Researcher: The target is bacterial sporulation initiation phosphotransferase F: MTSSAVHDYSILITDDDAGVRETLRDILIPHGYRTFLAESGEEAIDIVRDHHVHIALLDMHLPRLSGLETLAVFRQMRAALPAILISGACDESLMRRALSEHAFCVLEKPVSRHVVIHVVHKALRKFYDN

The starting minibinder is: SKEEEKRAAYNEYFRKIRAVIFDPENDDVEEKEEIIRELLKIMIEKGLMPKELFQAAFNFFADLL

Predicted structure:
Amino acid sequence: MTSSAVHDYSILITDDDAGVRETLRDILIPHGYRTFLAESGEEAIDIVRDHHVHIALLDMHLPRLSGLETLAVFRQMRAALPAILISGACDESLMRRALSEHAFCVLEKPVSRHVVIHVVHKALRKFYDN
Amino acid sequence: SKEEEKRAAYNEYFRKIRAVIFDPENDDVEEKEEIIRELLKIMIEKGLMPKELFQAAFNFFADLL
């Protein structure tokens, strides 16, 4: 549990597109968040294993392991951190799986700055407030 | 196709729900909850989602309010 009046929250950004990773980092860093960058589900898993990560942003379209498959591995590792899935399309199948793997939120591409900041804020308050 | 139309309709309701959640002009959480419930009920009536997902979907979206 992090304590103190100053919180160094870390957010893992997982997307195989470097431009998307940099854009999300550029949105988040000015708000005081530390960021980790992953270009694959496998790398994301390694980062969650090796570091204290508070929130994961997971693109659904990743090489080899999808964002949902990556999230499923987080849950098998007993990593309960809130995960925000980012997808080009949403349907009942995605919603059902996101609920079953305990995703915090699903965002549809393209994601806007204010939506990303809002959702990250809500996740932090729900999971780490106190 | 019918499947593509169903996905497009699902996406449109999802966008409407997000528009309610992230509306910067309205901070009335109870009103937003009612609108989200109504949109989800309409999706069920149209066969876009099963009835058993209503409460889980509602809680999922309400966490963002």
């Amino acid at each position: 549990m992090t304590s103190s009046a100053v919180h160094d929250y870390s957010i893992l950004i997982t997307d195989d597109d470097a431009g998307v990773r940099e854009t999300l980092r550029d949105i988040l860093i000015p708000h005081g968040y530390r960021t980790f960058l992953a270009e694959s589900g496998e790398e994301a898993i390694d980062i969650v294993r090796d570091h204290h990560v508070h929130i994961a942003l997971l693109d659904m379209h990743l090489p080899r392991l999808s964002g949902l498959e990556t999230l499923a591995v987080f849950r098998q590792m007993r990593a309960a951190l809130p995960a925000i899935l980012i997808s080009g399309a949403c349907d009942e199948s995605l919603m059902r799986r996101a609920l079953s793997e305990h995703a915090f939120c699903v965002l549809e591409k393209p994601v806007s700055r204010h939506v990303v900041i809002h959702v990250v804020h809500k996740a932090l308050r729900k999971f780490y407030d106190n | 196709s019918k499947e593509e139309e169903k996905r497009a309709a699902y996406n449109e309701y999802f966008r409407k729900i997000r528009a309610v959640i992230f509306d910067p002009e309205n901070d009335d959480v109870e009103e937003k909850e009612e609108i989200i419930r109504e949109l989800l009920k309409i999706m069920i009536e149209k066969g876009l989602m099963p009835k058993e997902l209503f409460q889980a979907a509602f809680n999922f979206f309400a966490d963002l309010l």

Where do they meet?

Modeller: Binder helices 1 and 3 cover a largely hydrophobic target surface including Met95, Leu99, Phe104, Val106 and Val119, bordered by charged Asp91, Glu92, Glu108 and Lys126. Here, residues numbered up to 65 are the binder's, and higher ones the target's. None of these binders has been made or assayed; structures and outcomes alike are predictions. Each step modifies the best design so far, the incumbent.

Researcher: Tyr10 rests against Cys90, Asp91, Glu92 and Met95, and Phe22 against Val115, His118 and Val119. Does Tyr10Arg with Phe22Trp qualify as an improvement?

Modeller: It doesn't; predicted binding drops sharply. No reliable pose emerges, so neither swap can be singled out.

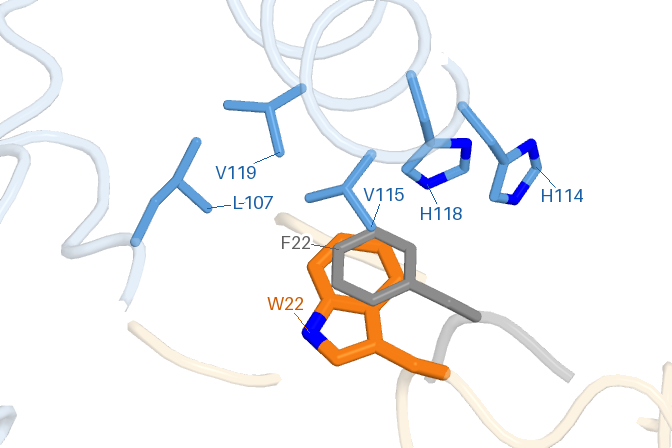
Phe22Trp beside Val115, His118 and Val119, with the old side chain gray, the new orange and target residues blue. The close-ups each come from a single predicted structure, whose polar contacts are dashed; the text counts only contacts that most of the models share.

Researcher: Leu64 touches Phe104, Cys105 and Val119, and the backbones of Leu64 and Leu65 hydrogen-bond to His118 and Lys122 respectively. Does Leu64Tyr with Leu65Phe strengthen or weaken the modelled complex?

Modeller: It weakens it greatly in the prediction, leaving the binder's placement uncertain. The rings may be too bulky here.

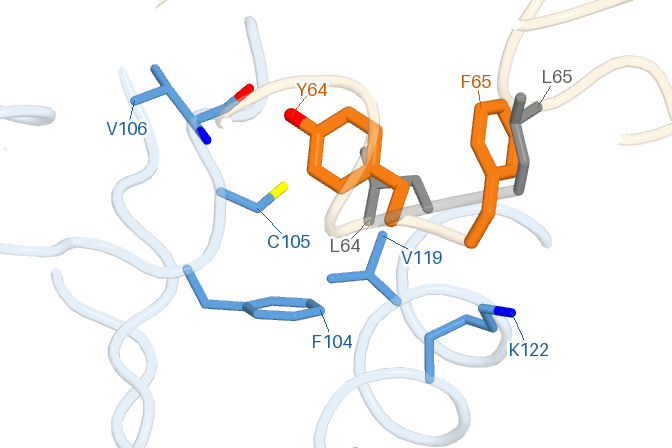
Leu64Tyr and Leu65Phe near Phe104, Val119 and Lys122.

Researcher: Phe14 contacts Cys90, Met95 and Val106. Is Phe14Leu expected to bind worse than the incumbent?

Modeller: No, predicted binding is about the same, and Phe14 stays. Leucine only grazes Cys90, suggesting the ring's contacts are dispensable.

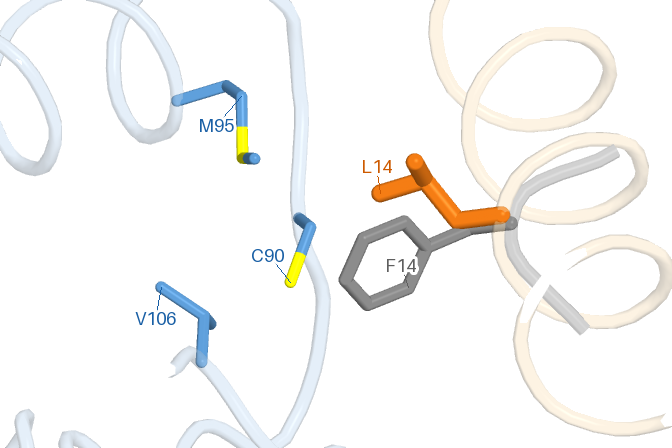
Phe14Leu beside Cys90, Met95 and Val106.

Researcher: Ala56 rests on Leu99, which Ala57 just brushes. My budget only covers improvements. Does Ala56Lys with Ala57Met qualify?

Modeller: It qualifies; predicted binding rises, and both swaps carry forward. Met57 lies against Met95 and Leu99, while Lys56 hardly reaches Leu99 and Phe61 loses its packing against Met95. Methionine plausibly fills hydrophobic space, though its contribution isn't isolated.

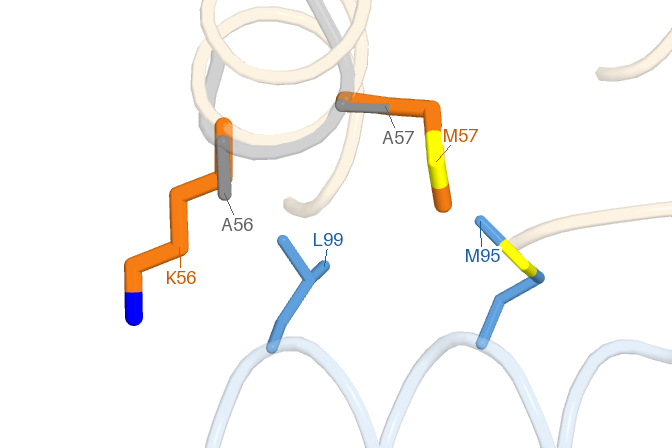
Ala56Lys and Ala57Met beside Met95 and Leu99.

Researcher: Leu48 skims Glu92, and Leu64 still meets Phe104, Cys105, His118 and Val119. Does Leu48Glu with Leu64Phe help or hurt?

Modeller: It hurts predicted binding badly, with no dependable pose. Repulsion from Glu92 or crowding at position 64 could be responsible.

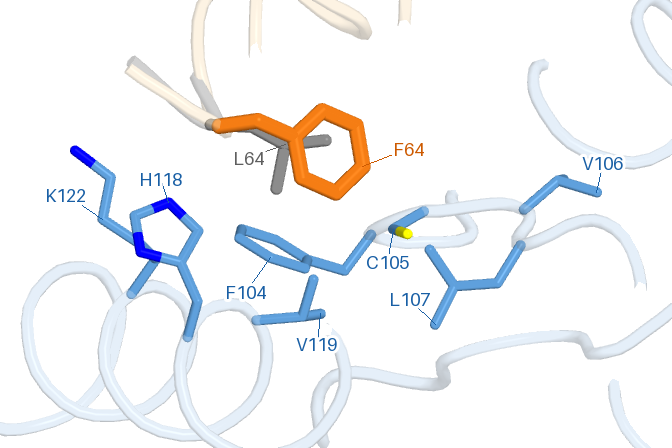
Leu64Phe among Phe104, Cys105, His118 and Val119.

Researcher: Phe22 nestles against Leu107, Val115, His118 and Val119. Should we expect Phe22Asp to bind worse?

Modeller: Yes, far worse in the prediction. Aspartate retains only a glancing contact with Val115; it probably loses packing while putting charge on a greasy patch.

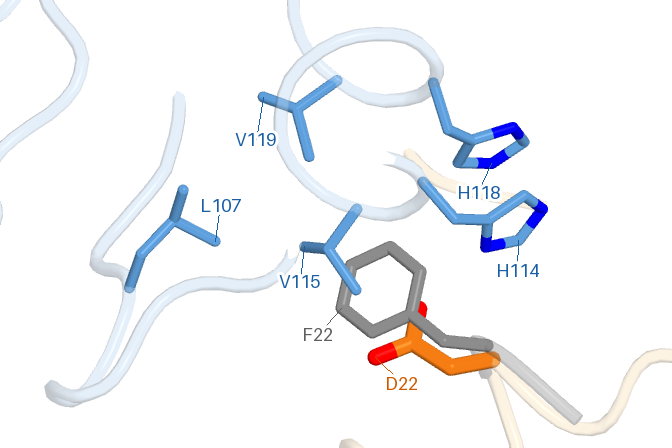
Phe22Asp beside Leu107, Val115, His118 and Val119.

Researcher: Arg15 forms a salt bridge with Glu108, and Phe60 contacts Met95, Leu99, Phe104, Cys105 and Val106. Does Arg15Val with Phe60Tyr earn a place?

Modeller: It doesn't; computed binding falls steeply. Val15 scarcely reaches Glu108. Tyr60 hydrogen-bonds to the Val106 backbone but loses packing against Phe104 and Val106, and Leu64 loses Val119. Either the missing bridge or disruption by the hydroxyl might explain it.

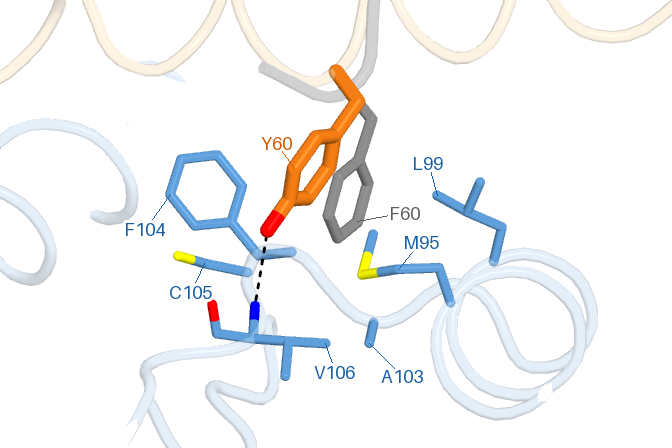
Phe60Tyr among Met95, Leu99, Phe104 and Val106.

Researcher: Arg18 pairs with Glu108 and hydrogen-bonds to the Val106 backbone, while Phe61 brushes Met95. Does Arg18Pro with Phe61Ser strengthen or weaken the modelled complex?

Modeller: It is predicted to weaken it severely. Neither new residue holds a target contact. Proline probably disturbs helix 1, and serine may deprive the binder of internal packing.

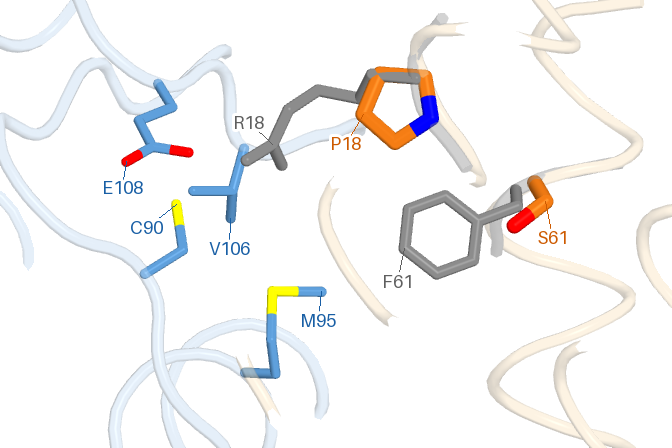
Arg18Pro and Phe61Ser with Cys90, Met95, Val106 and Glu108.

Researcher: Phe22 still covers Leu107, Val115, His118 and Val119. Should Phe22Tyr fare worse than the incumbent?

Modeller: Yes, predicted binding is worse. Tyrosine keeps those contacts except Leu107, so its hydroxyl may prevent the ring from seating as well.

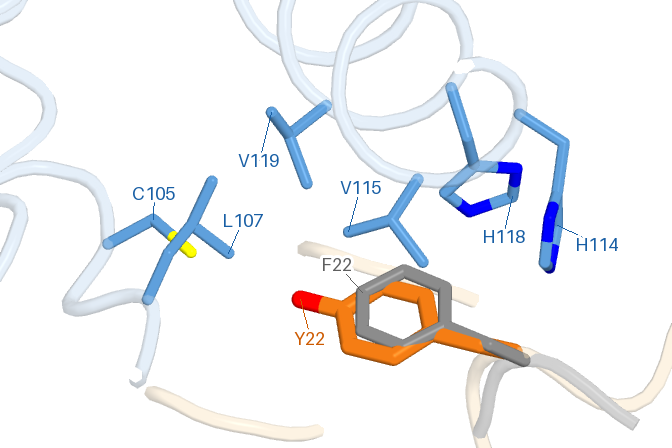
Phe22Tyr beside Leu107, Val115, His118 and Val119.

Researcher: Tyr10 now lies against Asp91 and Glu92. Does Tyr10Phe qualify for my budget?

Modeller: It qualifies; predicted binding goes up, making this the incumbent. Phe10 keeps those contacts and adds Cys90 and Met95. Without the hydroxyl, the ring probably settles more easily against these nonpolar side chains.

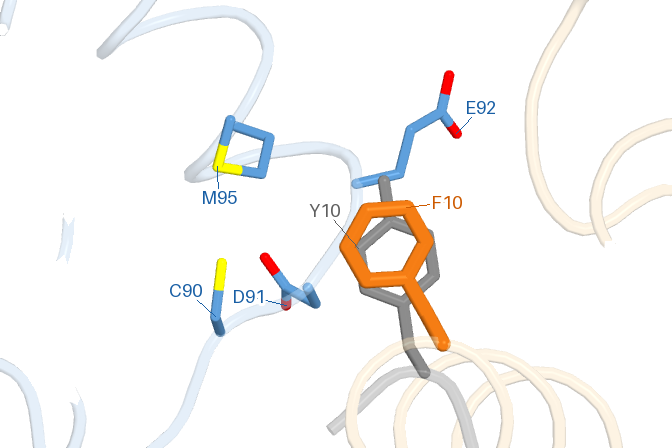
Tyr10Phe beside Cys90, Asp91, Glu92 and Met95.

Researcher: Asp63 touches Phe104 and forms a salt bridge with Lys126. Does Asp63Trp tighten or loosen the modelled complex?

Modeller: It is expected to loosen it. Tryptophan touches Lys126, but the bridge and the Phe104 contact are gone. That apparently outweighs a bridge gained between Arg7 and Asp91.

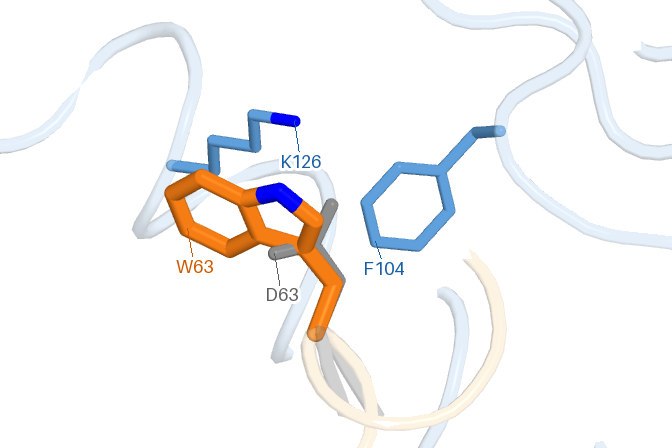
Asp63Trp beside Phe104 and Lys126.

Researcher: At this step Phe22 contacts Val115, His118 and Val119. Is Phe22Val expected to bind worse?

Modeller: Yes, the prediction is worse than the incumbent's. Valine loses Val119, although Arg18 picks up Val115. It is hydrophobic but probably too short to cover the patch.

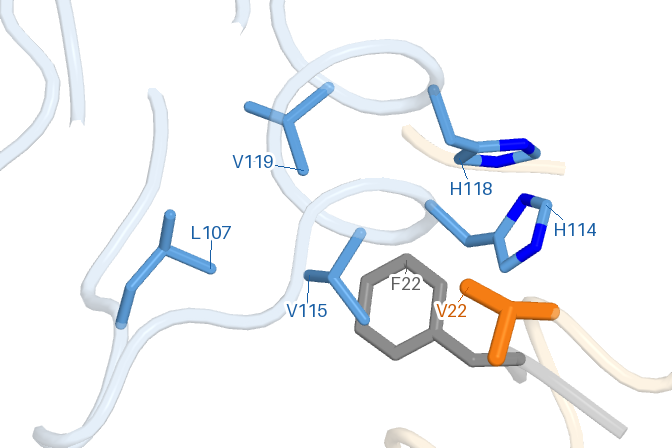
Phe22Val beside Val115, His118 and Val119.

Researcher: Arg15 still forms its bridge with Glu108, and Pro24, in a loop, has no lasting target contact. Does Arg15Asn with Pro24Arg make the cut?

Modeller: It does; predicted binding improves, and both swaps are kept. Asn15 hydrogen-bonds to Glu108, and Arg24 rests on His114. Arg18 gains packing against Glu108 and a hydrogen bond to the Val106 backbone, while Leu53 loses Arg96. The added contacts may explain the gain, but neither swap can take sole credit.

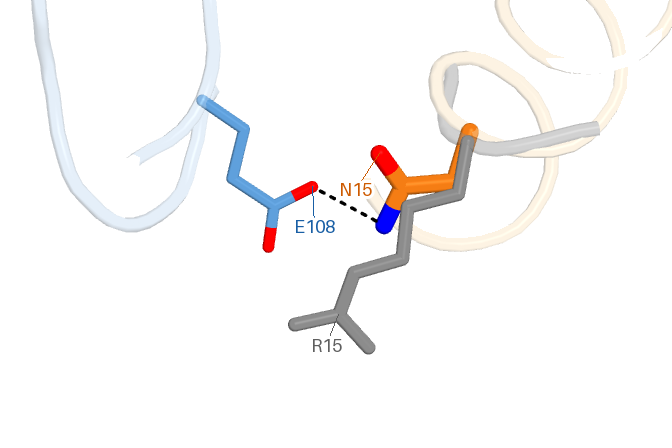
Arg15Asn beside Glu108.

Researcher: Met49 only grazes Glu92. Does Met49Asn strengthen or weaken the modelled complex?

Modeller: It weakens it greatly in the prediction, and no trustworthy pose remains. That faint contact doesn't explain the loss; methionine may support the binder's own fold.

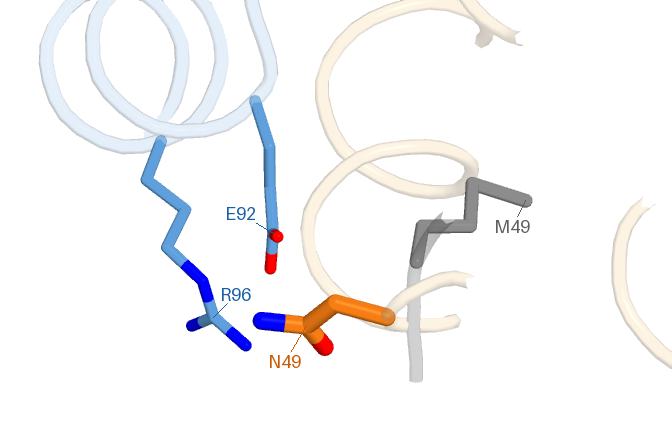
Met49Asn, laid onto the earlier design's pose, near Glu92 and Arg96.

Researcher: Arg7 leans on Asp91, and Leu53 on Leu99. Should Arg7Phe with Leu53Glu fare worse?

Modeller: Yes, predicted binding is far worse. Phe7 still meets Asp91, but Glu53 leaves Leu99 and merely brushes Arg96, and Phe60 loses Val106. Charge beside the hydrophobic patch may be costly, as may removing a positive charge near Asp91.

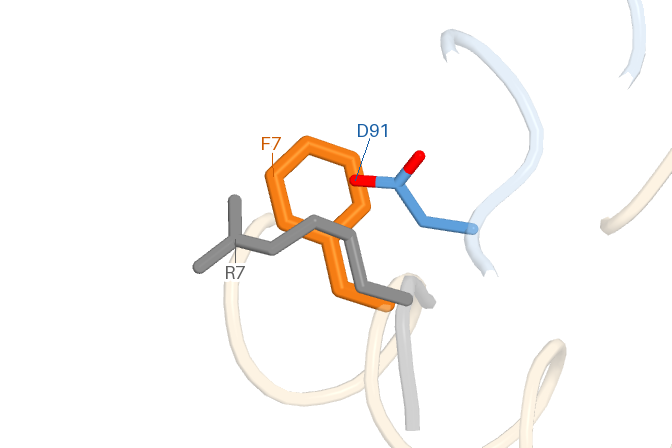
Arg7Phe beside Asp91.

Researcher: Arg24 contacts His114, and Lys56 now rests on Leu99. Does Arg24Lys with Lys56Arg qualify as an improvement?

Modeller: It doesn't; predicted binding is flat, so the incumbent stands. Both contacts persist, and Arg56 adds a hydrogen bond to the Leu99 backbone. These long, positive side chains seem to do much the same job.

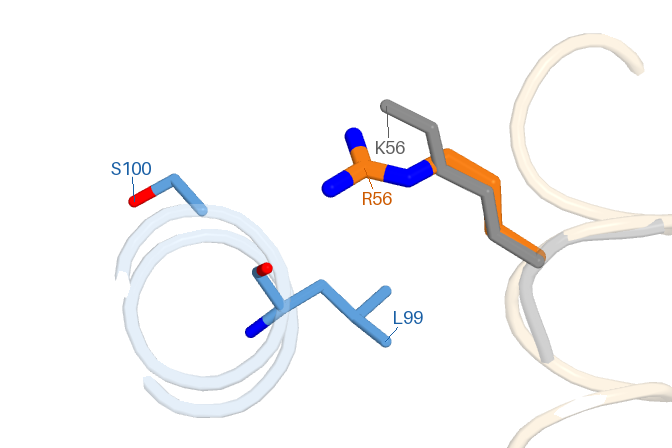
Lys56Arg beside Leu99 and Ser100.

Researcher: Met49 still skims Glu92. Does Met49Ile help or hurt?

Modeller: Neither, by prediction, so methionine stays. Isoleucine also skims Glu92, and Leu53 regains Arg96. Set against asparagine, this suggests that hydrophobic character is what matters here.

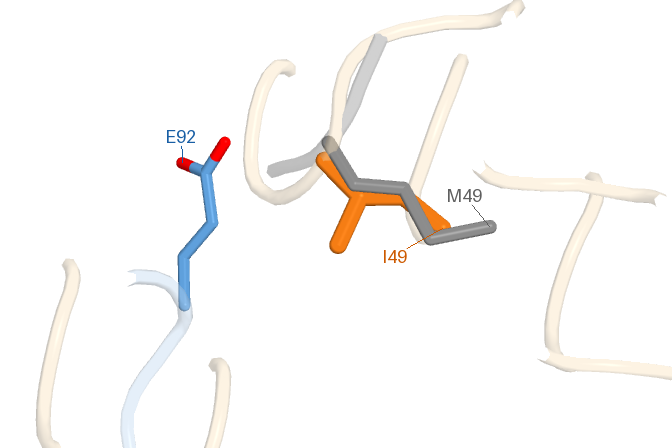
Met49Ile near Glu92.

Researcher: Ile21 makes no consistent target contact. Is Ile21Val expected to bind worse?

Modeller: No, computed binding is about the same, and Ile21 stays. Valine doesn't engage the target either, and a contact gained between Pro50 and Glu92 seems to add little.

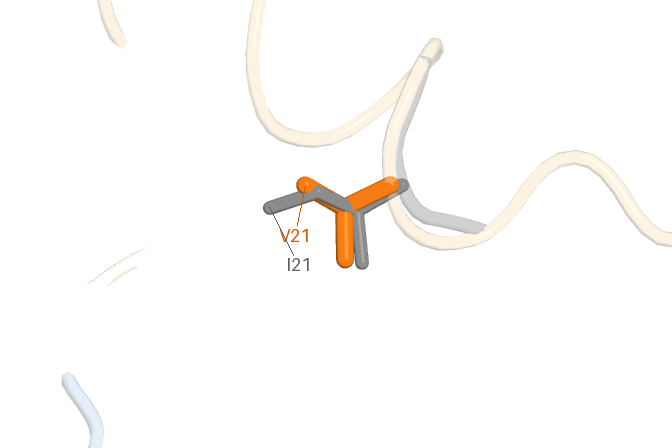
Ile21Val, with no target residue close enough to draw.

Researcher: Which design is best overall?

Modeller: The one carrying Tyr10Phe, Arg15Asn, Pro24Arg, Ala56Lys and Ala57Met. It is predicted to bind far better than the start, with a confidently modelled interface.

Its sequence is: SKEEEKRAAFNEYFNKIRAVIFDRENDDVEEKEEIIRELLKIMIEKGLMPKELFQKMFNFFADLL

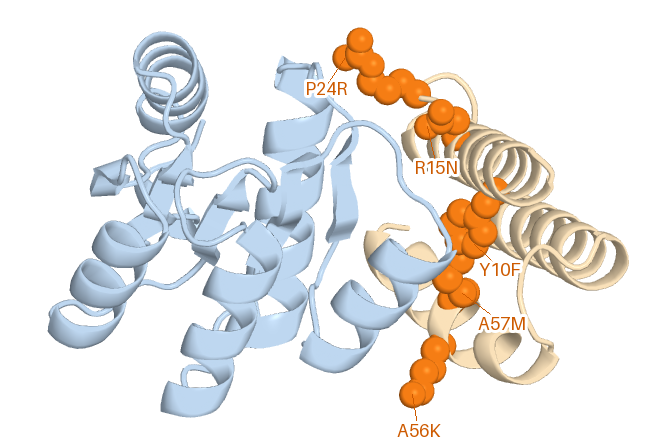
The final complex, with the target pale blue, the binder pale orange and the changed side chains as orange spheres.

Researcher: What does this target want from a binder?

Modeller: The predictions favor closely fitting hydrophobic side chains: Phe10 against Cys90 and Met95, Phe22 over Val115 and Val119, and Leu53, Met57, Phe60 and Leu64 across the surface from Met95 to Val106. Single swaps give the clearest evidence, with phenylalanine beating tyrosine at positions 10 and 22, and also valine and aspartate at 22. Position 14 tolerates leucine.

Around that core, they favor polar partners, with Arg18 and Asn15 facing Glu108 and Asp63 facing Lys126, plus a long, positive side chain at 24 beside His114. Position 49 does best hydrophobic, although it hardly meets the target.

They argue against trading Asp63's charge for bulk. Less certainly, since these swaps come in pairs, they also discourage aromatic rings at 64, tyrosine at 60, glutamate at 53 and proline within helix 1.